The surface this binder covers is a run of loops and short helices, rich in aromatic and aliphatic side chains, with exposed backbone groups and a few charges among them. It belongs to a bacterial 4Fe-4S dicluster domain-containing protein. The binder is a 70-residue miniprotein with three helices.

Target sequence: MERRGKYYSSLLNYSIFKGRTNVSLDFSDIHFRYRKALTANSKVCTGCRTCEVVCSSYHGGVINLEQSRVHIRANPLKGSFNPTVCHQCSDAPCYFACPVSAINIEKEFGTVQINEPECTGCGVCIEACPFKVIRLRREANKAFKCDFCHGNPECVQWCPVNALGVAEFGGAR

Starting binder: GPEDYRRRMQGAMELAELINSTDKLYMLYYINGQITRSFNALEDPSEEDRETYYMLRRVVERRVNEVRQQ

Predicted complex (target, then binder):
């Protein structure tokens, strides 16, 4: 049972701006959007960074680990490695934070994608992301993030130990 | 007119109160997104619309910072 009577259970409408434009809030559906997303198993990851190599090569045409959209983070206390990936969140903080509405939900897979031509490079989405997987391409002044390789993630295909995978979340399709 | 202006200011104040009582970051970003999309849908925003939008953005940013520090 959820929080219905306080902040999250109803459609709220506010008349803020001139004309017929309202600010409408509907918290009841925010958690159930269908999506595919990457999964990561840090217990299996060897830290080989193949995922970073293929991700940067696929998107940028050259190997550049700074331009990867997946990031291997070492845990020095345990000597282990954590693949940090975009979760394609249904309540996507980056999508809602963008002041120019440059971030969109792709319809087929439910993935959250940045429209780079519309991006101004302001960095708000980077700060909003709880997984810190959005970065700024400084030369172009554009934010970039995982786009699920338009349905066929290279990082999953090339991981030699299957530490990366794909899962479906949310409601019925 | 003056009544329509008061209604919009009351709406903005009520939304600011909701923001200030919201304890979850994802809800704050959702609220911000709906405000932003409503503002960006305006074809010819007035100076009042711009001032209200920027005021609400500052309220959200302040509240986000407060929640992060808890």
């Amino acid at each position: 049972m959820e929080r219905r009577g306080k902040y999250y259970s109803s459609l709220l409408n506010y008349s803020i701006f001139k004309g017929r434009t309202n600010v409408s809030l509907d918290f009841s559906d925010i958690h159930f959007r269908y999506r595919k997303a990457l999964t990561a198993n840090s217990k299996v990851c060897t830290g080989c960074r193949t995922c970073e190599v293929v991700c940067s090569s696929y998107h940028g045409g050259v190997i550049n680990l700074e331009q990867s959209r997946v990031h291997i983070r070492a845990n020095p206390l345990k000597g282990s490695f954590n693949p940090t990936v975009c979760h394609q969140c249904s309540d996507a903080p980056c999508y809602f934070a963008c002041p120019v509405s440059a971030i969109n939900i792709e319809k087929e897979f439910g993935t959250v994608q940045i429209n780079e031509p519309e991006c101004t490079g302001c960095g708000v989405c980077i700060e909003a992301c709880p997984f810190k997987v959005i970065r700024l391409r400084r030369e172009a002044n554009k934010a970039f993030k995982c786009d699920f390789c338009h349905g066929n993630p290279e990082c999953v295909q090339w991981c030699p130990v299957n530490a990366l995978g794909v899962a479906e979340f949310g409601g019925a399709r | 007119g003056p009544e329509d202006y008061r209604r919009r200011m009351q709406g903005a104040m009520e939304l600011a109160e909701l923001i200030n009582s919201t304890d979850k970051l994802y809800m704050l970003y959702y609220i911000n997104g709906q405000i932003t999309r409503s503002f960006n849908a305006l074809e010819d925003p007035s100076e009042e619309d711009r001032e209200t939008y920027y005021m609400l953005r500052r309220v959200v940013e302040r509240r986000v910072n407060e929640v992060r520090q808890q």

Every structure here is computed, and each change in binding reflects how a structure prediction model rates that variant's interface, with nothing measured.

At the start, the binder's first helix lies against target Tyr14 through Lys18. Its second helix runs from target Phe96 and Pro99 across Phe27 and Leu25 to Val23, and its third helps to surround target Phe17. Each design is made from, and compared with, the best so far, which we call the template.

The first design has lysine in place of Arg8 and isoleucine in place of Arg68, and it is predicted to bind more weakly. In the template, binder Arg8 rests on target Ile16, Phe17 and Lys18, despite sharing a positive charge with the last, while Arg68 hydrogen-bonds to the backbone of target Glu127. Lysine keeps the charge with a smaller tip, and isoleucine has no side-chain hydrogen-bond donor. Either could matter, but the variant has no reliable pose to inspect.

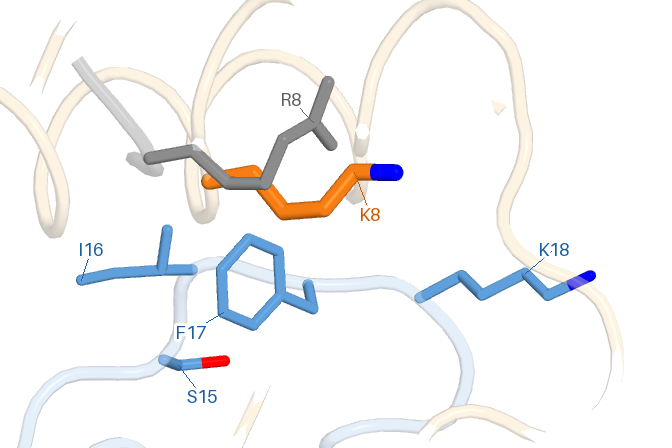
Lysine in place of binder Arg8 near target Ile16, Phe17 and Lys18, with the old side chain gray, the new one orange and the target's residues blue. Throughout, dashed lines are the polar contacts of just the one model drawn; a bond that most other predictions lack is treated as absent in the text.

Tyrosine in place of Met27, with methionine in place of Asn40, gives a large predicted loss. Binder Met27 fits against target Tyr8 and Phe27, where a rigid ring may be harder to accommodate than a flexible chain. Asn40 hydrogen-bonds to the backbone of target Pro99, which methionine is poorly equipped to do. The model cannot place this variant with confidence, so both explanations are inferences.

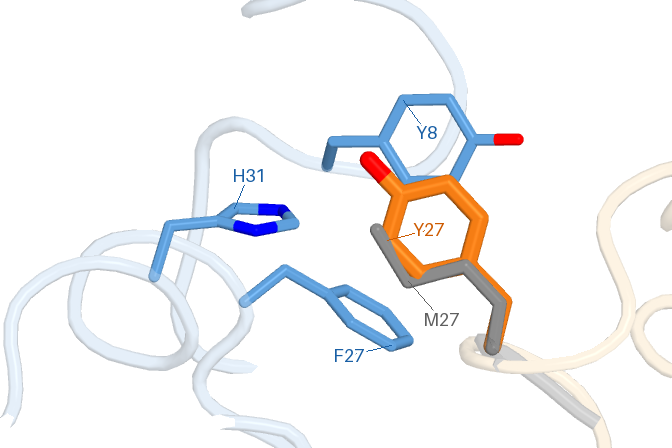
Tyrosine in place of binder Met27, laid onto the template's pose, with target Tyr8, Phe27 and His31.

With alanine in place of Leu18 and aspartate in place of Asn40, the binder is expected to be much weaker. No dependable pose emerges. Alanine probably gives up the packing of Leu18 on target Tyr14, and aspartate, though shaped like asparagine, cannot donate a hydrogen bond to the carbonyl of target Pro99. Both replacements of Asn40 accompany predicted losses, but neither comes alone.

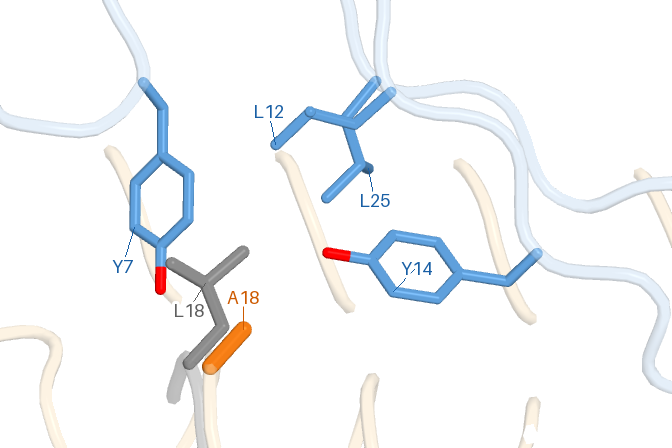
Alanine in place of binder Leu18, with target Tyr7, Leu12, Tyr14 and Leu25.

Histidine in place of Glu14 and alanine in place of Tyr30 leave predicted binding about the same, and the template stays. His14 lies on target Tyr14 as the glutamate did. Ala30 still touches target Phe27 and Phe96, but gives up the tyrosine's packing on Leu25, Asp26 and Ile30 and its hydrogen bond to the Asp26 backbone. Small rearrangements may compensate, including a new bond from binder Arg37 to the backbone of target Phe96. A residue with many contacts is not necessarily indispensable.

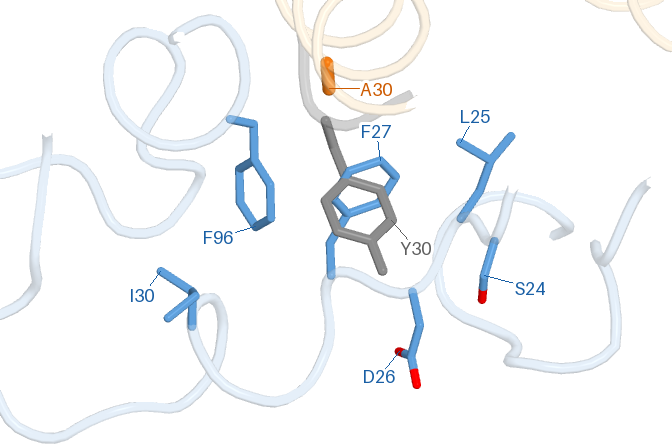
Alanine in place of binder Tyr30, with target Leu25, Asp26, Phe27, Ile30 and Phe96.

The next design carries arginine in place of Met27 and lysine in place of Gly33. It is predicted to bind far more tightly and becomes the template. Gly33 offered only a backbone hydrogen bond to target Phe96, whereas Lys33 lies along target Cys98 and Pro99 and hydrogen-bonds to the Cys98 backbone and to Ser101. Arg27 keeps the methionine's contact with target Phe27, though here it loses Tyr8. Nearby, binder Tyr26 moves onto target Pro93 and Phe96, and binder Tyr29 onto Val124. The lysine's reach is an attractive explanation, but the two mutations share the credit.

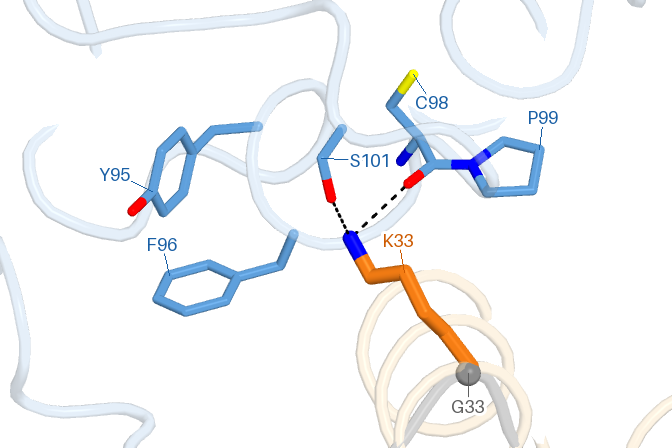
Lysine in place of binder Gly33, with the old binder laid onto the new pose, beside target Phe96, Cys98, Pro99 and Ser101.

A large predicted loss follows from aspartate in place of Lys24 and alanine in place of Ser38. Binder Lys24 is a loop residue with no lasting target contact, so any effect of reversing its charge is probably indirect. Ser38 sits against target Phe17 and Val23 and hydrogen-bonds to the Asn22 backbone. Alanine removes its hydroxyl, although the pose is too uncertain to show the consequences.

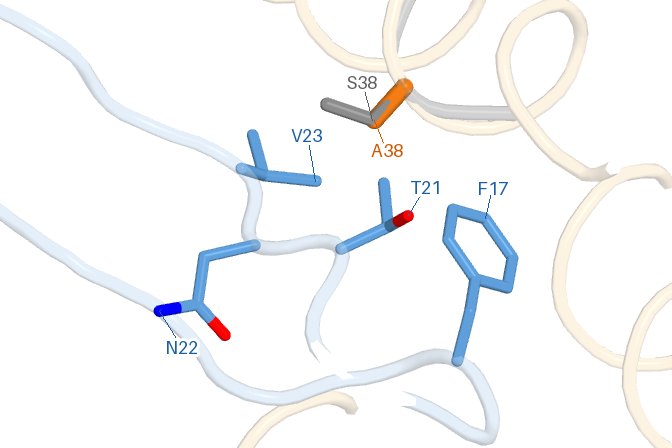
Alanine in place of binder Ser38, laid onto the template's pose, with target Phe17, Thr21, Asn22 and Val23.

Phenylalanine in place of Asn32 and isoleucine in place of Glu61 make a design that is predicted to bind much worse. Neither original residue, on the second and third helices respectively, touches the target consistently, and the variant has no trustworthy pose. The contacts do not explain this result. Two new hydrophobic side chains might disturb how the binder's own helices fit together.

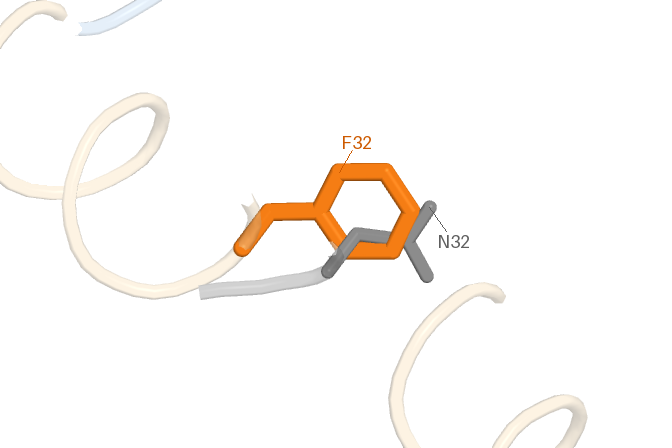
Phenylalanine in place of binder Asn32, with no target residue close enough to be drawn.

When alanine in place of Ser38 is paired with isoleucine in place of Leu42, the design is again expected to be a far weaker binder. Ala38 still meets target Phe17 and Val23 and adds Leu25, but the hydrogen bond to Asn22 is gone. Ile42, in the loop after the second helix, keeps the leucine's contacts with target Phe17 and Thr21 and adds Arg20. Touching more residues is evidently not enough, and the missing hydroxyl or the isoleucine's different shape may outweigh it.

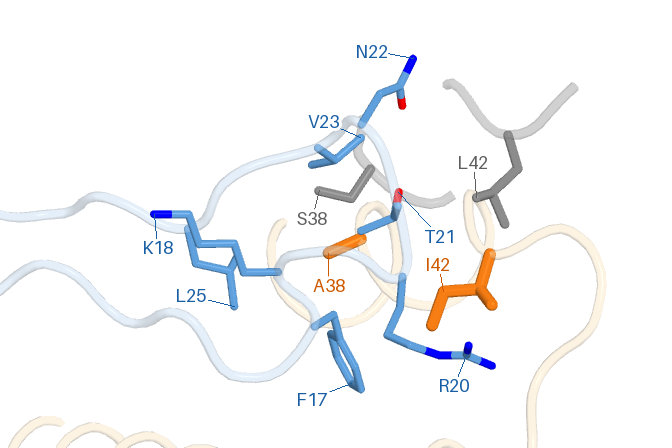
Alanine in place of binder Ser38 and isoleucine in place of Leu42, with target Phe17, Arg20, Thr21, Asn22, Val23 and Leu25.

Leucine in place of Glu14, together with aspartate in place of Tyr30, is predicted to bind much more weakly. The model settles on no clear pose. Since alanine was tolerated at binder position 30, losing the ring is unlikely to be the whole story. Aspartate would put a negative charge among target Leu25, Phe27 and Phe96, close to the like charge of Asp26. The leucine, where glutamate lay on target Tyr14, may also contribute.

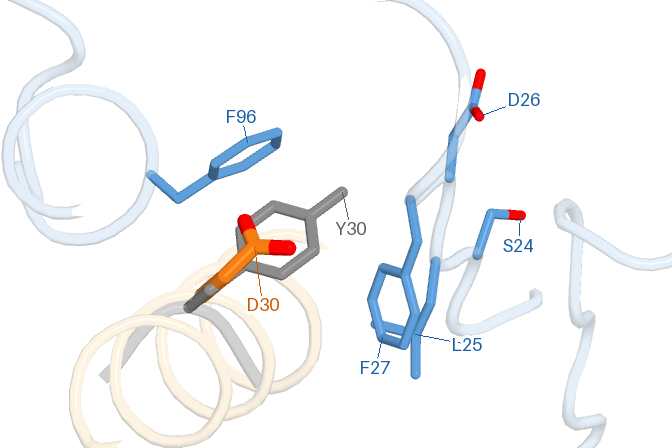
Aspartate in place of binder Tyr30, with target Leu25, Asp26, Phe27 and Phe96.

Glutamate in place of Arg27 and alanine in place of Ser38 bring a large predicted loss. Glu27 still rests on target Phe27 and picks up Tyr7, but reverses the charge near the target's acidic Asp91. Ala38 keeps its packing on target Phe17 and Val23 without the bond to Asn22, while binder Tyr26 and Tyr29 slip off target Pro93 and Val124. Ala38 has now fared badly with three different partners, which casts suspicion on it without isolating it.

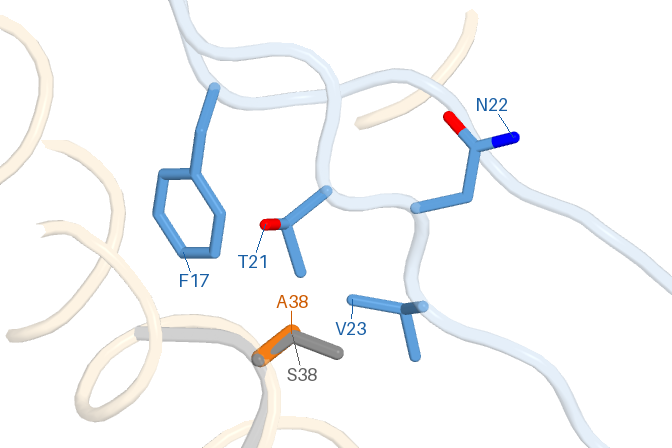
Alanine in place of binder Ser38, with the old binder laid onto the new pose, beside target Phe17, Thr21, Asn22 and Val23.

With phenylalanine in place of Arg8 and asparagine in place of Arg68, predicted binding is far worse. In this template binder Arg68 forms a salt bridge with target Glu127, which a short, neutral asparagine cannot reproduce. Phenylalanine removes the like charge beside target Lys18, but may not follow Ile16 and Phe17 as the flexible arginine does. The pose is unresolved, and because these arginines have only changed together, their roles cannot be separated.

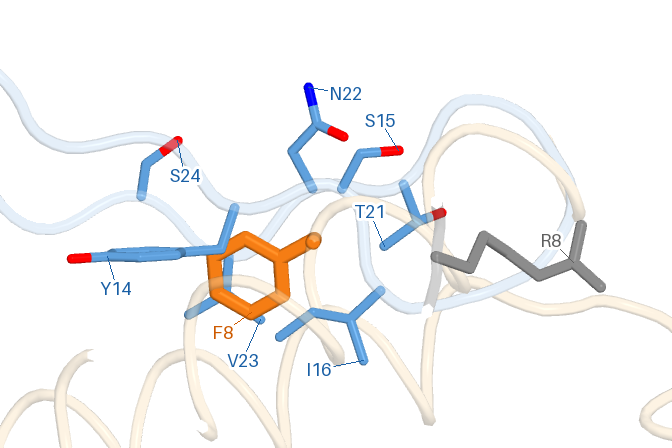
Phenylalanine in place of binder Arg8, laid onto the template's pose, with target Tyr14, Ser15, Ile16 and Thr21 through Ser24.

The design with valine in place of Ala12 and glutamate in place of Leu56 is expected to be a much weaker binder. Binder Leu56 leans on target Ile16, which Ala12 just grazes, and neither replacement holds a contact. The pose shifts, with binder Glu14 and Leu15 leaving target Tyr14, and Leu15 also leaving Ile16. A charge beside this greasy patch, or extra bulk at position 12, could plausibly dislodge the first helix.

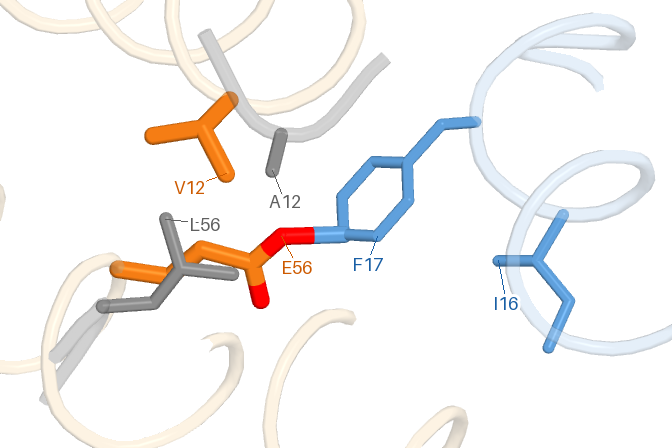
Glutamate in place of binder Leu56 and valine in place of Ala12, with target Ile16 and Phe17.

Aspartate in place of Leu15 and lysine in place of Tyr26 are predicted to weaken binding greatly. In the template, binder Leu15 covers target Tyr14 and Ile16, and binder Tyr26 covers Pro93 and Phe96. The variant cannot be placed reliably, but both mutations bring charge to nonpolar surface, where the cost of shedding water would probably go unpaid.

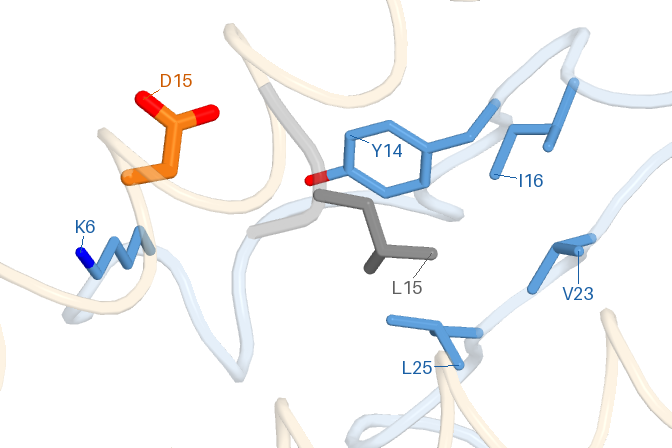
Aspartate in place of binder Leu15, laid onto the template's pose, with target Lys6, Tyr14, Ile16, Val23 and Leu25.

Phenylalanine in place of Leu25 and threonine in place of Ser38 give a predicted gain, and this design becomes the template. Binder Phe25 extends the leucine's contact with target Glu127 to Ala128. Thr38 keeps target Phe17 and Val23 and adds Thr21, yet no longer shows the hydrogen bond to Asn22. That bond alone therefore cannot account for the alanine results, and how well the side chain fills this site may matter more. Binder Tyr30 also gains a hydrogen bond to target Asp26, and neither mutation can be credited separately.

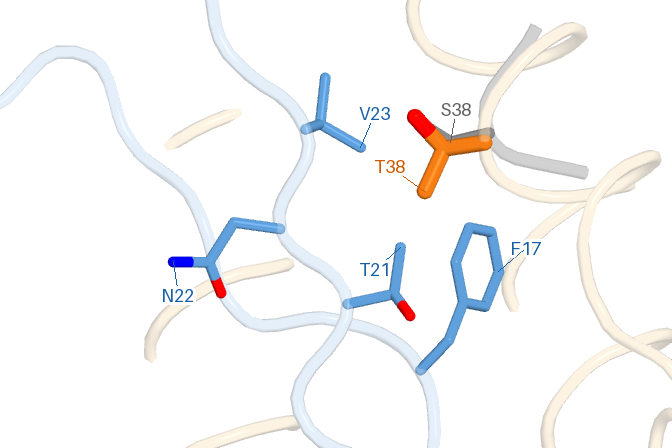
Threonine in place of binder Ser38, with target Phe17, Thr21, Asn22 and Val23.

With tryptophan in place of Tyr30 and proline in place of Arg37, the design is predicted to bind far more weakly. Trp30 still lies against target Leu25, Phe27 and Phe96 and touches Asp26, but loses the tyrosine's hydrogen bonds to it, while binder Arg27 and Ile31 come away from target Phe27. Arg37 only brushed target Ser101, but proline in mid-helix interrupts backbone hydrogen bonding. A distorted helix or an oversized ring could each explain the loss.

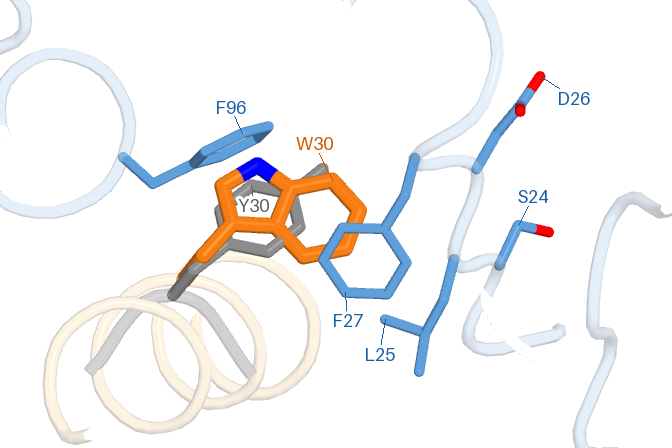
Tryptophan in place of binder Tyr30, with target Leu25, Asp26, Phe27 and Phe96.

The best design overall is the template carrying Phe25, Arg27, Lys33 and Thr38. It has a confidently modelled interface and is predicted to bind far more tightly than the starting binder.

Final binder: GPEDYRRRMQGAMELAELINSTDKFYRLYYINKQITRTFNALEDPSEEDRETYYMLRRVVERRVNEVRQQ

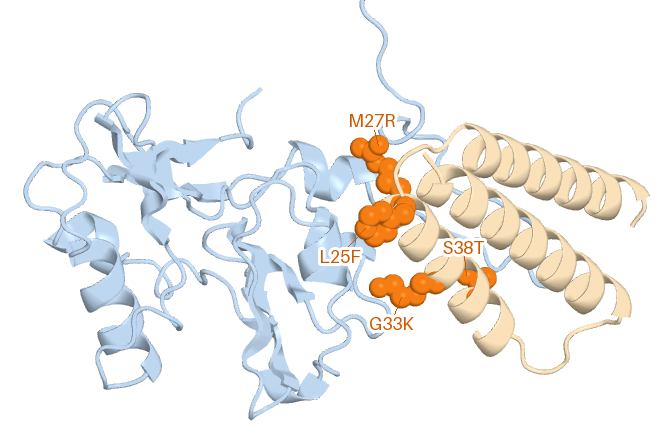
The whole final complex, with the target pale blue, the binder pale orange and the side chains that differ from the start as orange spheres.

The predictions favor a second helix that pairs nonpolar packing with long, positive side chains at particular sites. Binder Phe25, Tyr26 and Tyr29 cover the target's helical patch of Pro93, Phe96, Ala97, Val124, Glu127 and Ala128. Lys33 reaches target Cys98 and Ser101, and in the final model Arg27 lies on target Tyr7 and Phe27, hydrogen-bonds to Tyr8 and forms a salt bridge with Asp91. Tyrosine suits position 30, between target Leu25, Phe27 and Phe96, though alanine appears tolerable. Position 38 seems to prefer threonine or serine to alanine.

Around that helix, the models favor keeping nonpolar cover on target Tyr14, Ile16 and Phe17, through residues such as binder Leu15, Leu18, Phe39, Leu42 and Tyr53, and keeping Arg8 and Arg68, the latter paired with target Glu127. They disfavor negative charge at binder positions 15, 27, 30 and 56, proline within the second helix, and hydrophobic replacements for Asn32 and Glu61. Because every mutation came with a partner, these preferences are inferences from predicted pairs.